# Fitting a nanobody to a CAP domain

This site on a CAP domain-containing protein from a Saprospiraceae bacterium poses a mixed chemical problem. Alanines and aromatic rings offer a surface to bury, but beside them lie aspartates and glutamates, which are costly to strip of water. Our binder, a 122-residue nanobody, must accommodate both. All structures and binding effects described here are computed rather than measured.

Target sequence: MNKYILFVIILLSSSIHFQQTKVKVFKYQYDIIQLVNEQRAKGCKCGSKKFSPLPPIAWSAQLEEAAKIQANYMSKKDILTHQGEDGKDLKSRLSRVKYIWRAYSENIADGYESTQEVFEAWMASPGHCKNIMGDYKEMGVYKVNEFWVQDFGTPKI

Starting nanobody: QVQLVESGGGLVQAGASLRLSCAASGSSTYSRVLEMGWYRQAPGKQRELVAAISMLDGRINYADSVKGRFTISRDRAKNMVYLQMNSLKPEDTAVYYCNFKIVLSGKIYDSWGQGTQVTVSS

Structure prediction before any mutation:
Amino acid sequence: MNKYILFVIILLSSSIHFQQTKVKVFKYQYDIIQLVNEQRAKGCKCGSKKFSPLPPIAWSAQLEEAAKIQANYMSKKDILTHQGEDGKDLKSRLSRVKYIWRAYSENIADGYESTQEVFEAWMASPGHCKNIMGDYKEMGVYKVNEFWVQDFGTPKI
Amino acid sequence: QVQLVESGGGLVQAGASLRLSCAASGSSTYSRVLEMGWYRQAPGKQRELVAAISMLDGRINYADSVKGRFTISRDRAKNMVYLQMNSLKPEDTAVYYCNFKIVLSGKIYDSWGQGTQVTVSS
């Protein structure tokens, strides 16, 4: 009896742990990288600056975590800012999540319910458009309520 | 399709304060807004920016003539934008307009209120 109970507990624990390590991607995260990569593949004009087609950008769990930290802070304080709780910027958040960067940038937004709306808003703003069309390899996005954070990076190899 | 209605204007003496309010119609109003702001137009002059808030970077831009005296703010729950005007001067006399810059189908449109008169006597 004791051996079967222990064996069942170990199997259930291992199964639960294995399932808990699977990453769930929110629909808005799937949708935003599709919109970004569709735009990058076409190129565009950001204000007066023309951008040729670019390679697709990959998702980064570390950039997602950096975005999550900022989105939670903005939602908690009901403020739209690049400055984090420590009074510092994205560079500090990248250090905190152990992202070793060669380049980085950040888009934020407040008041958008849908992925399509925030994407169109960023594309209509030349500076935010230039970030989306930037020479980055990776991005991560996180949303808390109507606060959005989009972090871009190129890792230092 | 966004409707803006200003209120809170009036006649005051120099040194007084006023608070302007801008009510926006509909809960989806903010879903497409890039920037919320206040502009003013004095008789015989061009409409000029007073204050604006970006919904994409949180930057607030004030005209030099109002820095330190005026404060723009919003109330998300009430769909309201405010302009607190302190230490009013005769030079602040103008019609004040609420403005939203809105993106629809990748294009930027301005939505304007009807305006509210502010008159500052010496």
């Amino acid at each position: 009896m004791n051996k079967y109970i222990l064996f069942v507990i170990i199997l259930l624990s291992s199964s639960i742990h294995f399932q808990q390590t699977k990453v769930k991607v929110f629909k808005y995260q799937y949708d935003i990288i599709q919109l970004v990569n569709e735009q990058r593949a076409k190129g565009c004009k950001c204000g007066s600056k023309k951008f040729s087609p670019l390679p697709p950008i990959a998702w980064s769990a570390q950039l997602e975590e950096a975005a999550k930290i900022q989105a939670n802070y903005m939602s908690k304080k009901d403020i739209l800012t690049h400055q984090g709780e420590d009074g510092k910027d994205l560079k500090s958040r990248l250090s905190r999540v152990k992202y070793i960067w060669r380049a980085y940038s950040e888009n934020i937004a407040d008041g958008y319910e849908s992925t399509q709306e925030v994407f169109e808003a960023w594309m209509a703003s030349p500076g935010h458009c230039k970030n989306i069309m930037g020479d980055y390899k990776e991005m991560g996005v996180y949303k808390v309520n109507e606060f959005w954070v989009q972090d871009f990076g190129t890792p230092k190899i | 399709q966004v409707q803006l209605v200003e209120s809170g204007g009036g006649l005051v003496q120099a040194g007084a304060s006023l608070r302007l309010s801008c009510a926006a119609s509909g809960s989806s109003t903010y879903s497409r807004v890039l920037e919320m702001g206040w502009y003013r137009q004095a008789p015989g002059k061009q409409r000029e920016l007073v204050a604006a808030i970006s919904m994409l970077d949180g930057r607030i831009n004030y005209a030099d003539s109002v820095k330190g005296r005026f404060t723009i703010s919003r109330d998300r729950a009430k769909n309201m934008v405010y302009l607190q005007m302190n230490s009013l001067k005769p030079e602040d006399t103008a019609v004040y307009y609420c403005n939203f810059k809105i993106v629809l189908s990748g294009k930027i449109y301005d939505s304007w209120g009807q305006g509210t008169q502010v008159t500052v006597s010496s």

Numbering runs sequentially along each chain, without an antibody scheme. At the start, binder L56 in CDR2 lies against target A109, Y112, A121, W122 and H128. Binder R32 in CDR1 and framework R74 and R76 form salt bridges, while CDR3 rests on target E120 and A124. Each candidate applies edits to the incumbent, the best binder so far.

## 1. L34Y, L56Y and G106Y

In the variant with L34Y, L56Y and G106Y, the binder's predicted hold on the target is far weaker. In the incumbent, L34 rests on target A121, L56 sits among the target's rings, and G106 in CDR3 grazes target E120. With tyrosines there, the binder cannot be placed reliably. Crowding is plausible, though no single edit can be blamed. The starting design stays.

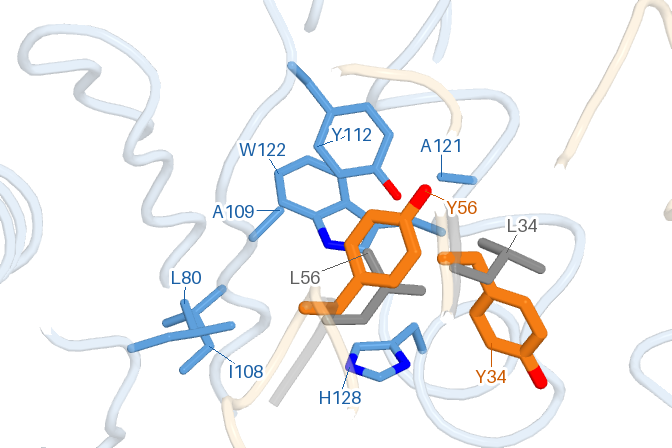
L56Y and L34Y overlaid on the incumbent's pose, with old side chains gray, new ones orange and target residues, including Y112, A121 and H128, blue. The close-ups each come from a single predicted structure, whose polar contacts are dashed; only those that persist from model to model count as bonds in the text.

## 2. M55R, G58D and I108V

Were the binder to take on M55R, G58D and I108V, the predicted result would be a large loss of binding. In CDR2, R55 trades methionine's backbone hydrogen bond with target D110 for a bond to target G111, and D58 presses on target L80. Binder L56 loses its bond to target H128, while V108 in CDR3 draws back from target A124. CDR2 may have shifted out of register. The edits are dropped.

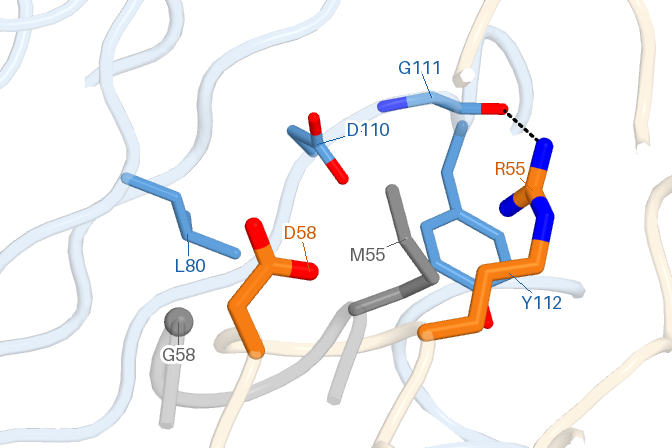
M55R and G58D beside target L80, D110, G111 and Y112.

## 3. Y30S, R32L, L34W and L56W

For Y30S, R32L, L34W and L56W together, predicted affinity goes sharply down. No dependable bound arrangement emerges, so we reason from the old contacts. Leucine cannot replace the salt bridge from binder R32 to target E117, and tryptophans may be too bulky near target A121. Binder Y30 only skims target G111. The incumbent stands.

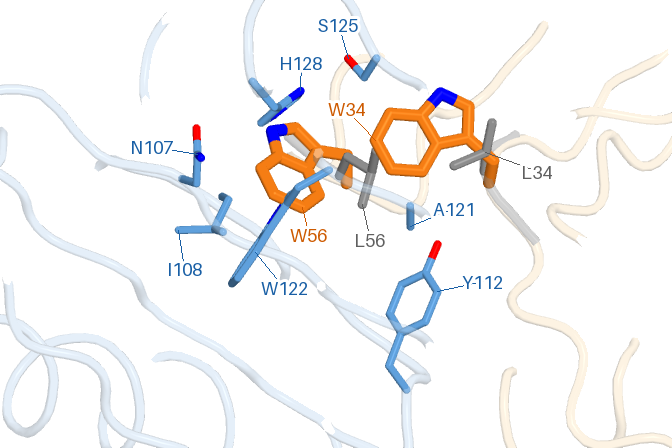
L56W and L34W overlaid on the incumbent's pose, near target Y112, A121, W122 and H128.

## 4. M55K

With the incumbent as the baseline, M55K raises predicted affinity for the target. Lysine keeps the backbone hydrogen bond with target D110, but its packing moves from that residue to target Y112. Binder D57 also settles against target H128, while L56 leaves target A109. Lysine plausibly suits this spot because it offers a hydrocarbon stem to the ring and a positive tip to the acidic surroundings. M55K is carried forward.

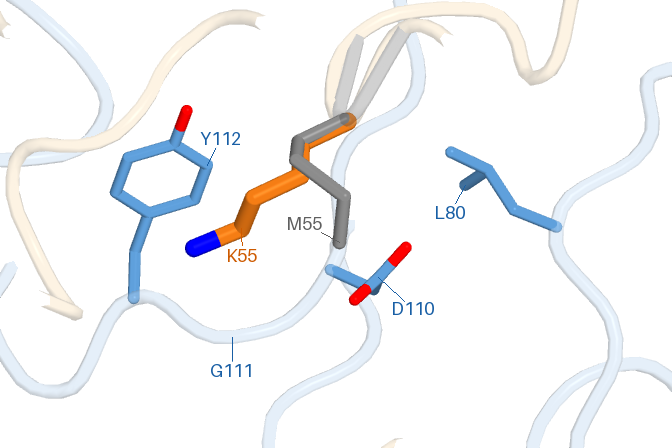
M55K beside target L80, D110, G111 and Y112.

## 5. T29V, V33A, R59I and I108V

Due to T29V, V33A, R59I and I108V, the modelled interaction is reinforced. The edited sites explain little: 29 and 59 have no lasting target contact, and V108 loosens against target A124. Binder A33 keeps the backbone bond to target Y112. Gains appear elsewhere, as binder K55 meets target G111, L56 regains target A109, and R74 bridges to target D78. The whole binder may sit better, and all four edits enter the incumbent.

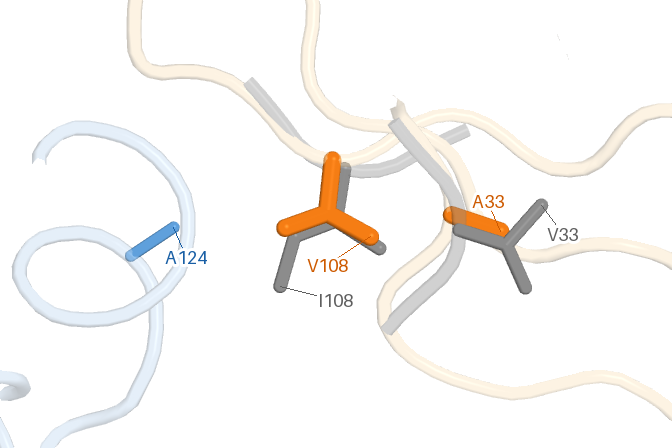
V33A and I108V, shown with target A124.

## 6. L34R, L56I and G58S

What L34R, L56I and G58S produce is weaker predicted binding. Binder I56 preserves leucine's contacts, R34 adds a hydrogen bond to the backbone of target A124, and S58 brushes target L80 and T81. Binder R76 slips off target G111, but the contacts give no clear cause. Partly burying arginine near the target's alanines might cost more than its bond repays. None is kept.

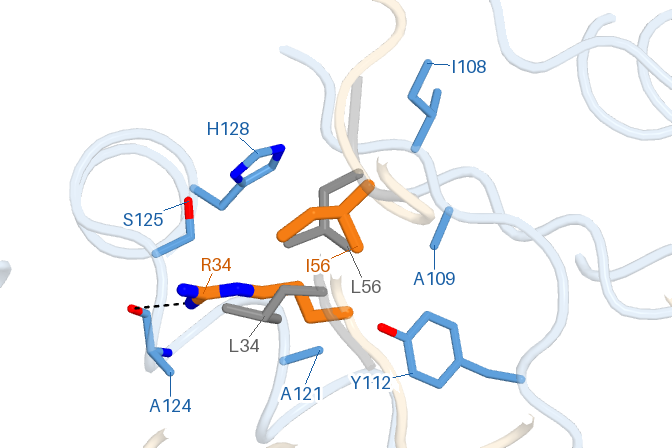
L56I and L34R among target Y112, A121, A124 and H128.

## 7. K55M

In the K55M variant, the binder's computed hold is weaker. Methionine retains the backbone bond to target D110 and the contact with target Y112, but loses target G111. The framework arginines also give up contacts, although binder R32 regains its bridge to target E117. This reversal confirms the preference seen in candidate 4, and K55 stays.

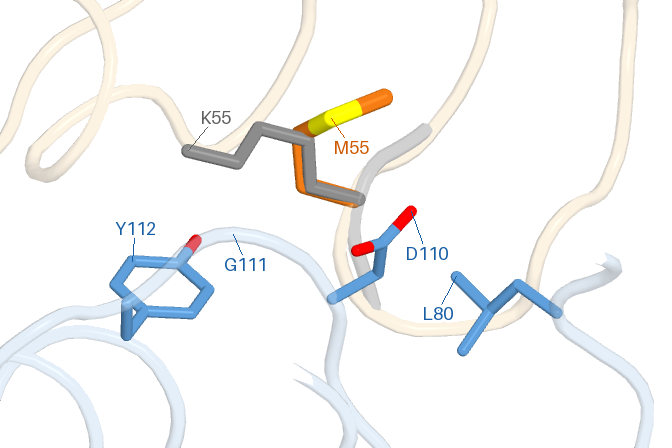
K55M beside target L80, D110, G111 and Y112.

## 8. Y30W

Were the binder to take on Y30W, the expected result would be essentially no change in binding. This CDR1 tyrosine has no persistent partner, and tryptophan merely grazes target G111. Some framework contacts vanish, including that of R74 with target D78, which cautions against reading much into any one lost contact. Y30 remains.

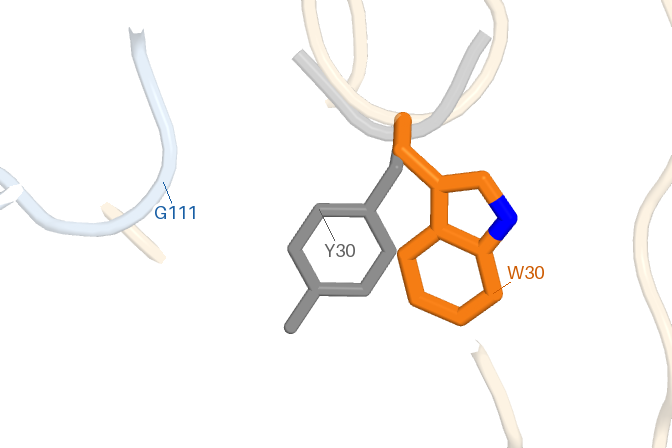
Y30W near target G111.

## 9. S28G

For S28G, predicted affinity is about flat. Serine at this CDR1 position only brushes target E117, and glycine makes no sustained contact, so there is apparently little to lose. The incumbent keeps S28.

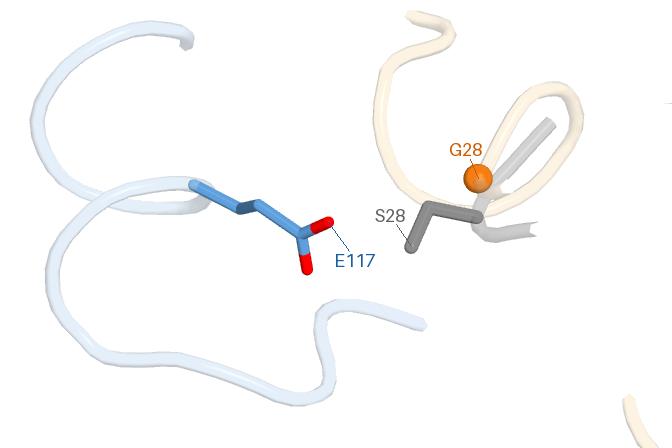
S28G near target E117.

## 10. S31A, K55E and G58S

Relative to the incumbent, S31A, K55E and G58S greatly lower predicted affinity. The candidate finds no convincing placement. Alanine removes the hydroxyl that binder S31 offers to target E117, and E55 would put a negative charge near target D110. Repulsion is a reasonable inference, but the edit at 58, beside target L80, may also contribute. All three are discarded.

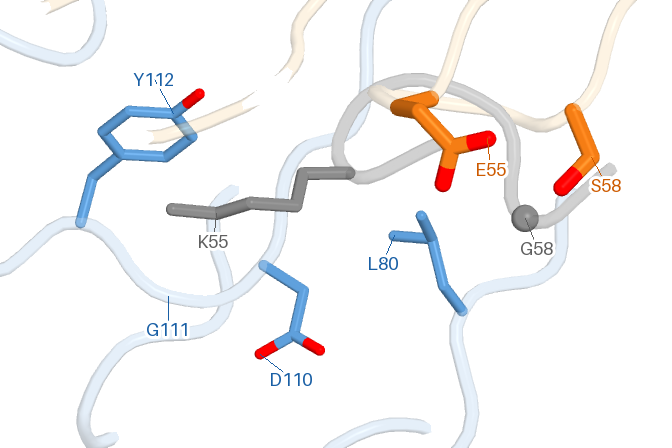
K55E and G58S with target L80, D110, G111 and Y112.

## 11. G58I

Due to G58I, the predicted interaction is severely undermined. Glycine makes glancing contact with target L80, whereas isoleucine lies against target T81. Added contact need not help: glycine takes little room and allows backbone angles that isoleucine resists, and CDR2 may depend on either property. G58 stays.

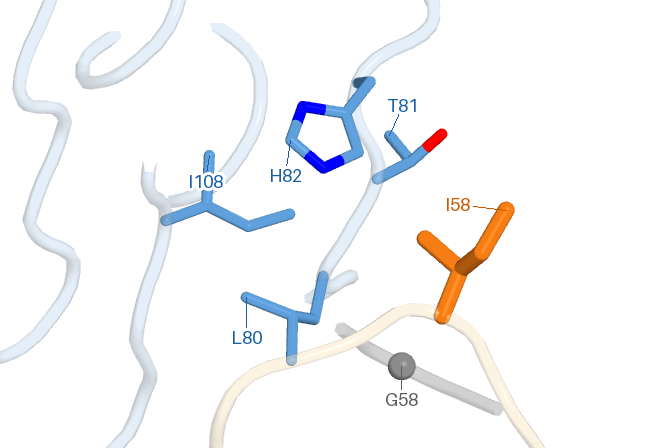
G58I beside target L80, T81, H82 and I108.

## 12. S31H, L34I and Y109E

What S31H, L34I and Y109E produce is tighter predicted binding. Where serine bonded to target E117, H31 lies against target E113 and E117 and hydrogen-bonds to target E146. Binder I34 firms up a faint contact with target A121, and K55 gains a bond to the backbone of target G111. E109 in CDR3 has no stable partner, and packing against target W122 and E120 is lost. A polar ring among acids and a branched hydrocarbon against alanine both make chemical sense, but neither is tested alone. This candidate becomes the incumbent.

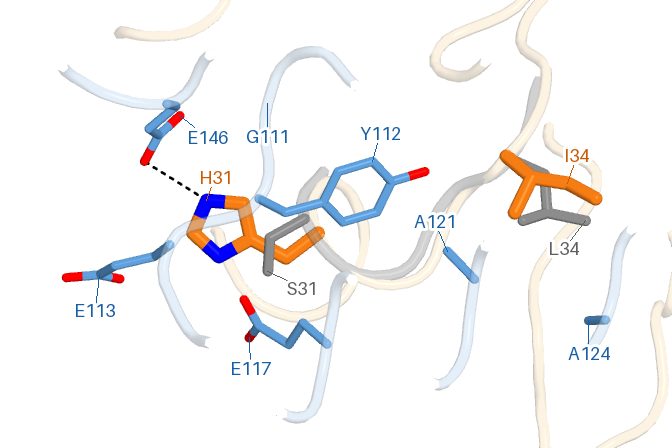
S31H and L34I with target E113, E117, A121 and E146.

## 13. S54I

In the S54I variant, the binder's modelled hold is far weaker. Serine scarcely reaches target L80, and isoleucine engages nothing consistently. Yet neighbouring K55 and L56 lose their backbone bonds to target D110 and H128, and H31 loses its bond to target E146. The small polar serine probably supports the shape of CDR2, and it is retained.

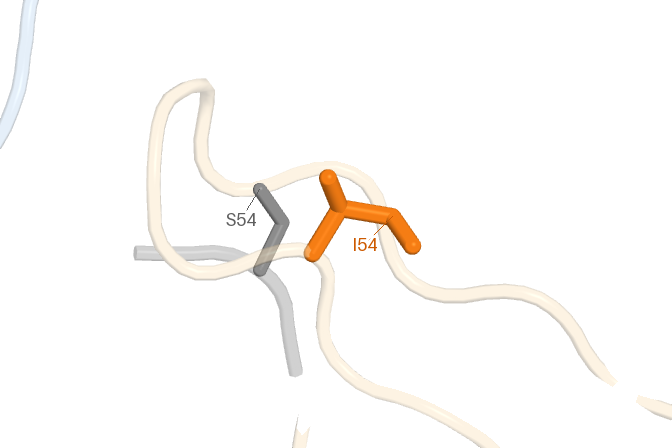
S54I, with no target residue close enough to be drawn.

## 14. Y30D, H31Y, K55F and L56W

Were the binder to take on Y30D, H31Y, K55F and L56W, a large loss of binding would be expected. No trustworthy complex results. D30 brings negative charge toward an acidic surface, Y31 replaces the histidine bonded to target E146, and large rings replace both CDR2 residues lying against target Y112. These possible costs cannot be separated. The incumbent is unchanged.

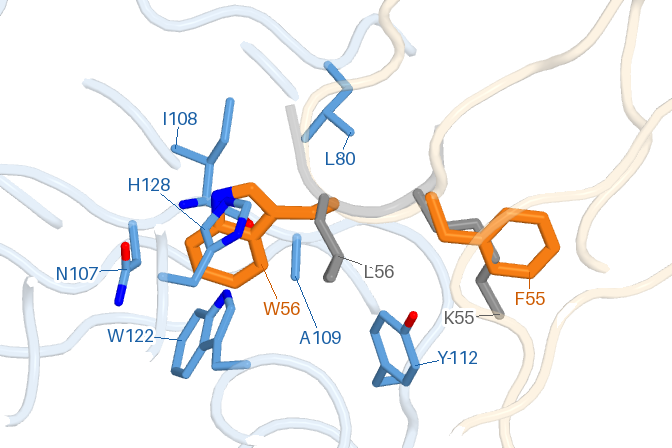
L56W and K55F overlaid on the incumbent's pose, near target A109, Y112, W122 and H128.

## 15. H31K, G58M and V108Y

For H31K, G58M and V108Y, computed affinity falls steeply. Binder K31 swaps histidine's contacts for a salt bridge to target E113, M58 reaches target T81 and H82, and Y108 bonds to the backbone of target A124. The framework arginines lose some contacts. Candidate 11 makes the missing glycine a suspect, without clearing the other edits. None goes forward.

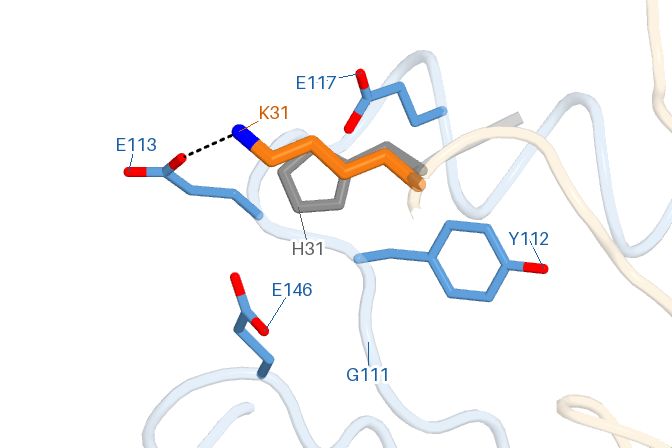
H31K near target E113, E117 and E146.

## 16. H31K, G58Q and V103L

Against the incumbent, H31K, G58Q and V103L lower predicted affinity by a wide margin. Binder K31 again pairs with target E113, Q58 hydrogen-bonds to target T81 and H82, and L103 in CDR3 adds contact with target E120. Meanwhile, binder L56 no longer lies against target H128. A side chain at 58 may displace the loop, although this candidate also shares H31K with the previous one. The incumbent holds.

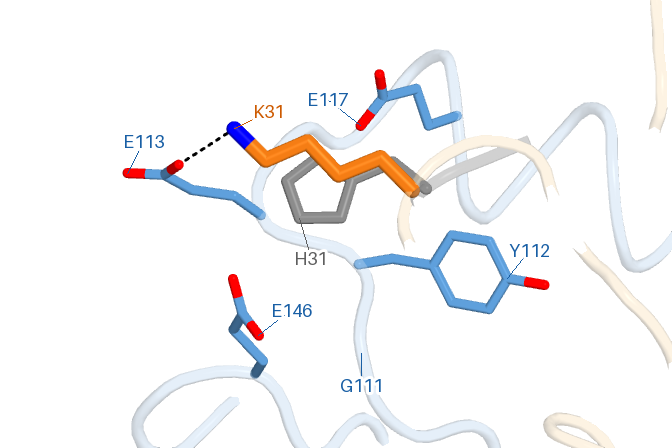
H31K with target Y112, E113, E117 and E146.

## 17. I34L, D57S and V103K

Due to I34L, D57S and V103K, the computed interaction is badly undermined. Binder L34 still meets target A121, but S57 loses a faint contact with target H128, and K55 loses its bond to target G111. K103 gives up valine's packing against target A124, perhaps because a charged side chain suits that small nonpolar surface poorly. Each edit's share is unknown, and all are set aside.

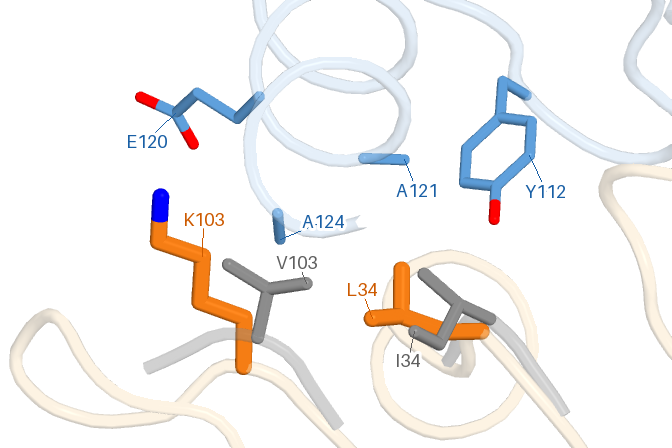
I34L and V103K beside target Y112, E120, A121 and A124.

## 18. L56F

What L56F produces is far weaker predicted binding. Leucine nestles among target A109, Y112, A121 and H128, whereas with phenylalanine the binder has no well-defined position. Both are hydrophobic, so size and shape are the likely problem, consistent with the candidates carrying tyrosine or tryptophan here. L56 stays.

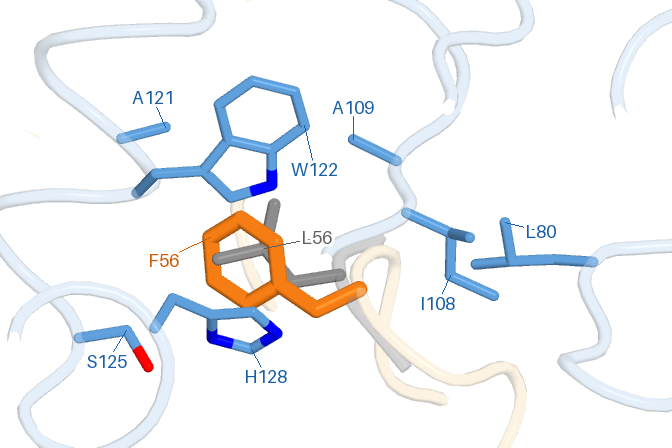
L56F overlaid on the incumbent's pose, near target A109, A121, W122 and H128.

## What this target wants

The best design is candidate 12, predicted to bind far better than the start, with a confidently modelled interface. It carries T29V, S31H, V33A, L34I, M55K, R59I, I108V and Y109E.

Final nanobody: QVQLVESGGGLVQAGASLRLSCAASGSSVYHRAIEMGWYRQAPGKQRELVAAISKLDGIINYADSVKGRFTISRDRAKNMVYLQMNSLKPEDTAVYYCNFKIVLSGKVEDSWGQGTQVTVSS

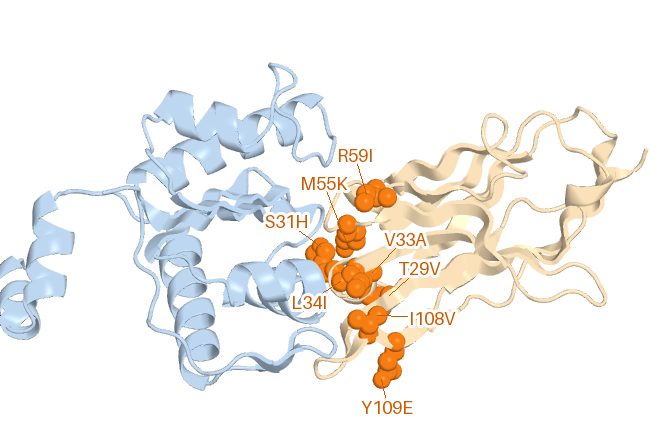
The whole final complex, with the target pale blue, the binder pale orange and side chains that differ from the start as orange spheres.

The clearest preferences lie in CDR2, where single edits isolate them. The predictions favor leucine at 56, against the target's alanines and rings, and lysine over methionine at 55, alongside target G111 and Y112. These residues also anchor the loop through backbone bonds to target H128 and D110. On either side, small S54 and G58 are favored despite hardly touching the target.

Toward the target's acids, the favored design presents H31 to E113, E117 and E146, and the unedited framework R74 and R76 to D78 and D110. It places branched, nonpolar I34 and V103 on target A121 and A124, and bonds to target Y112 through the backbone of A33. These choices are less certain, since none is tested alone. Binder positions 28 and 30 tolerate the single edits tried.

The predictions argue against aromatic rings at 56, bulk at 54 and replacing glycine at 58. More tentatively, they disfavor an acid at 55 and positive charges at 34 or 103. Above all, they favor keeping CDR2 seated over adding contacts around it.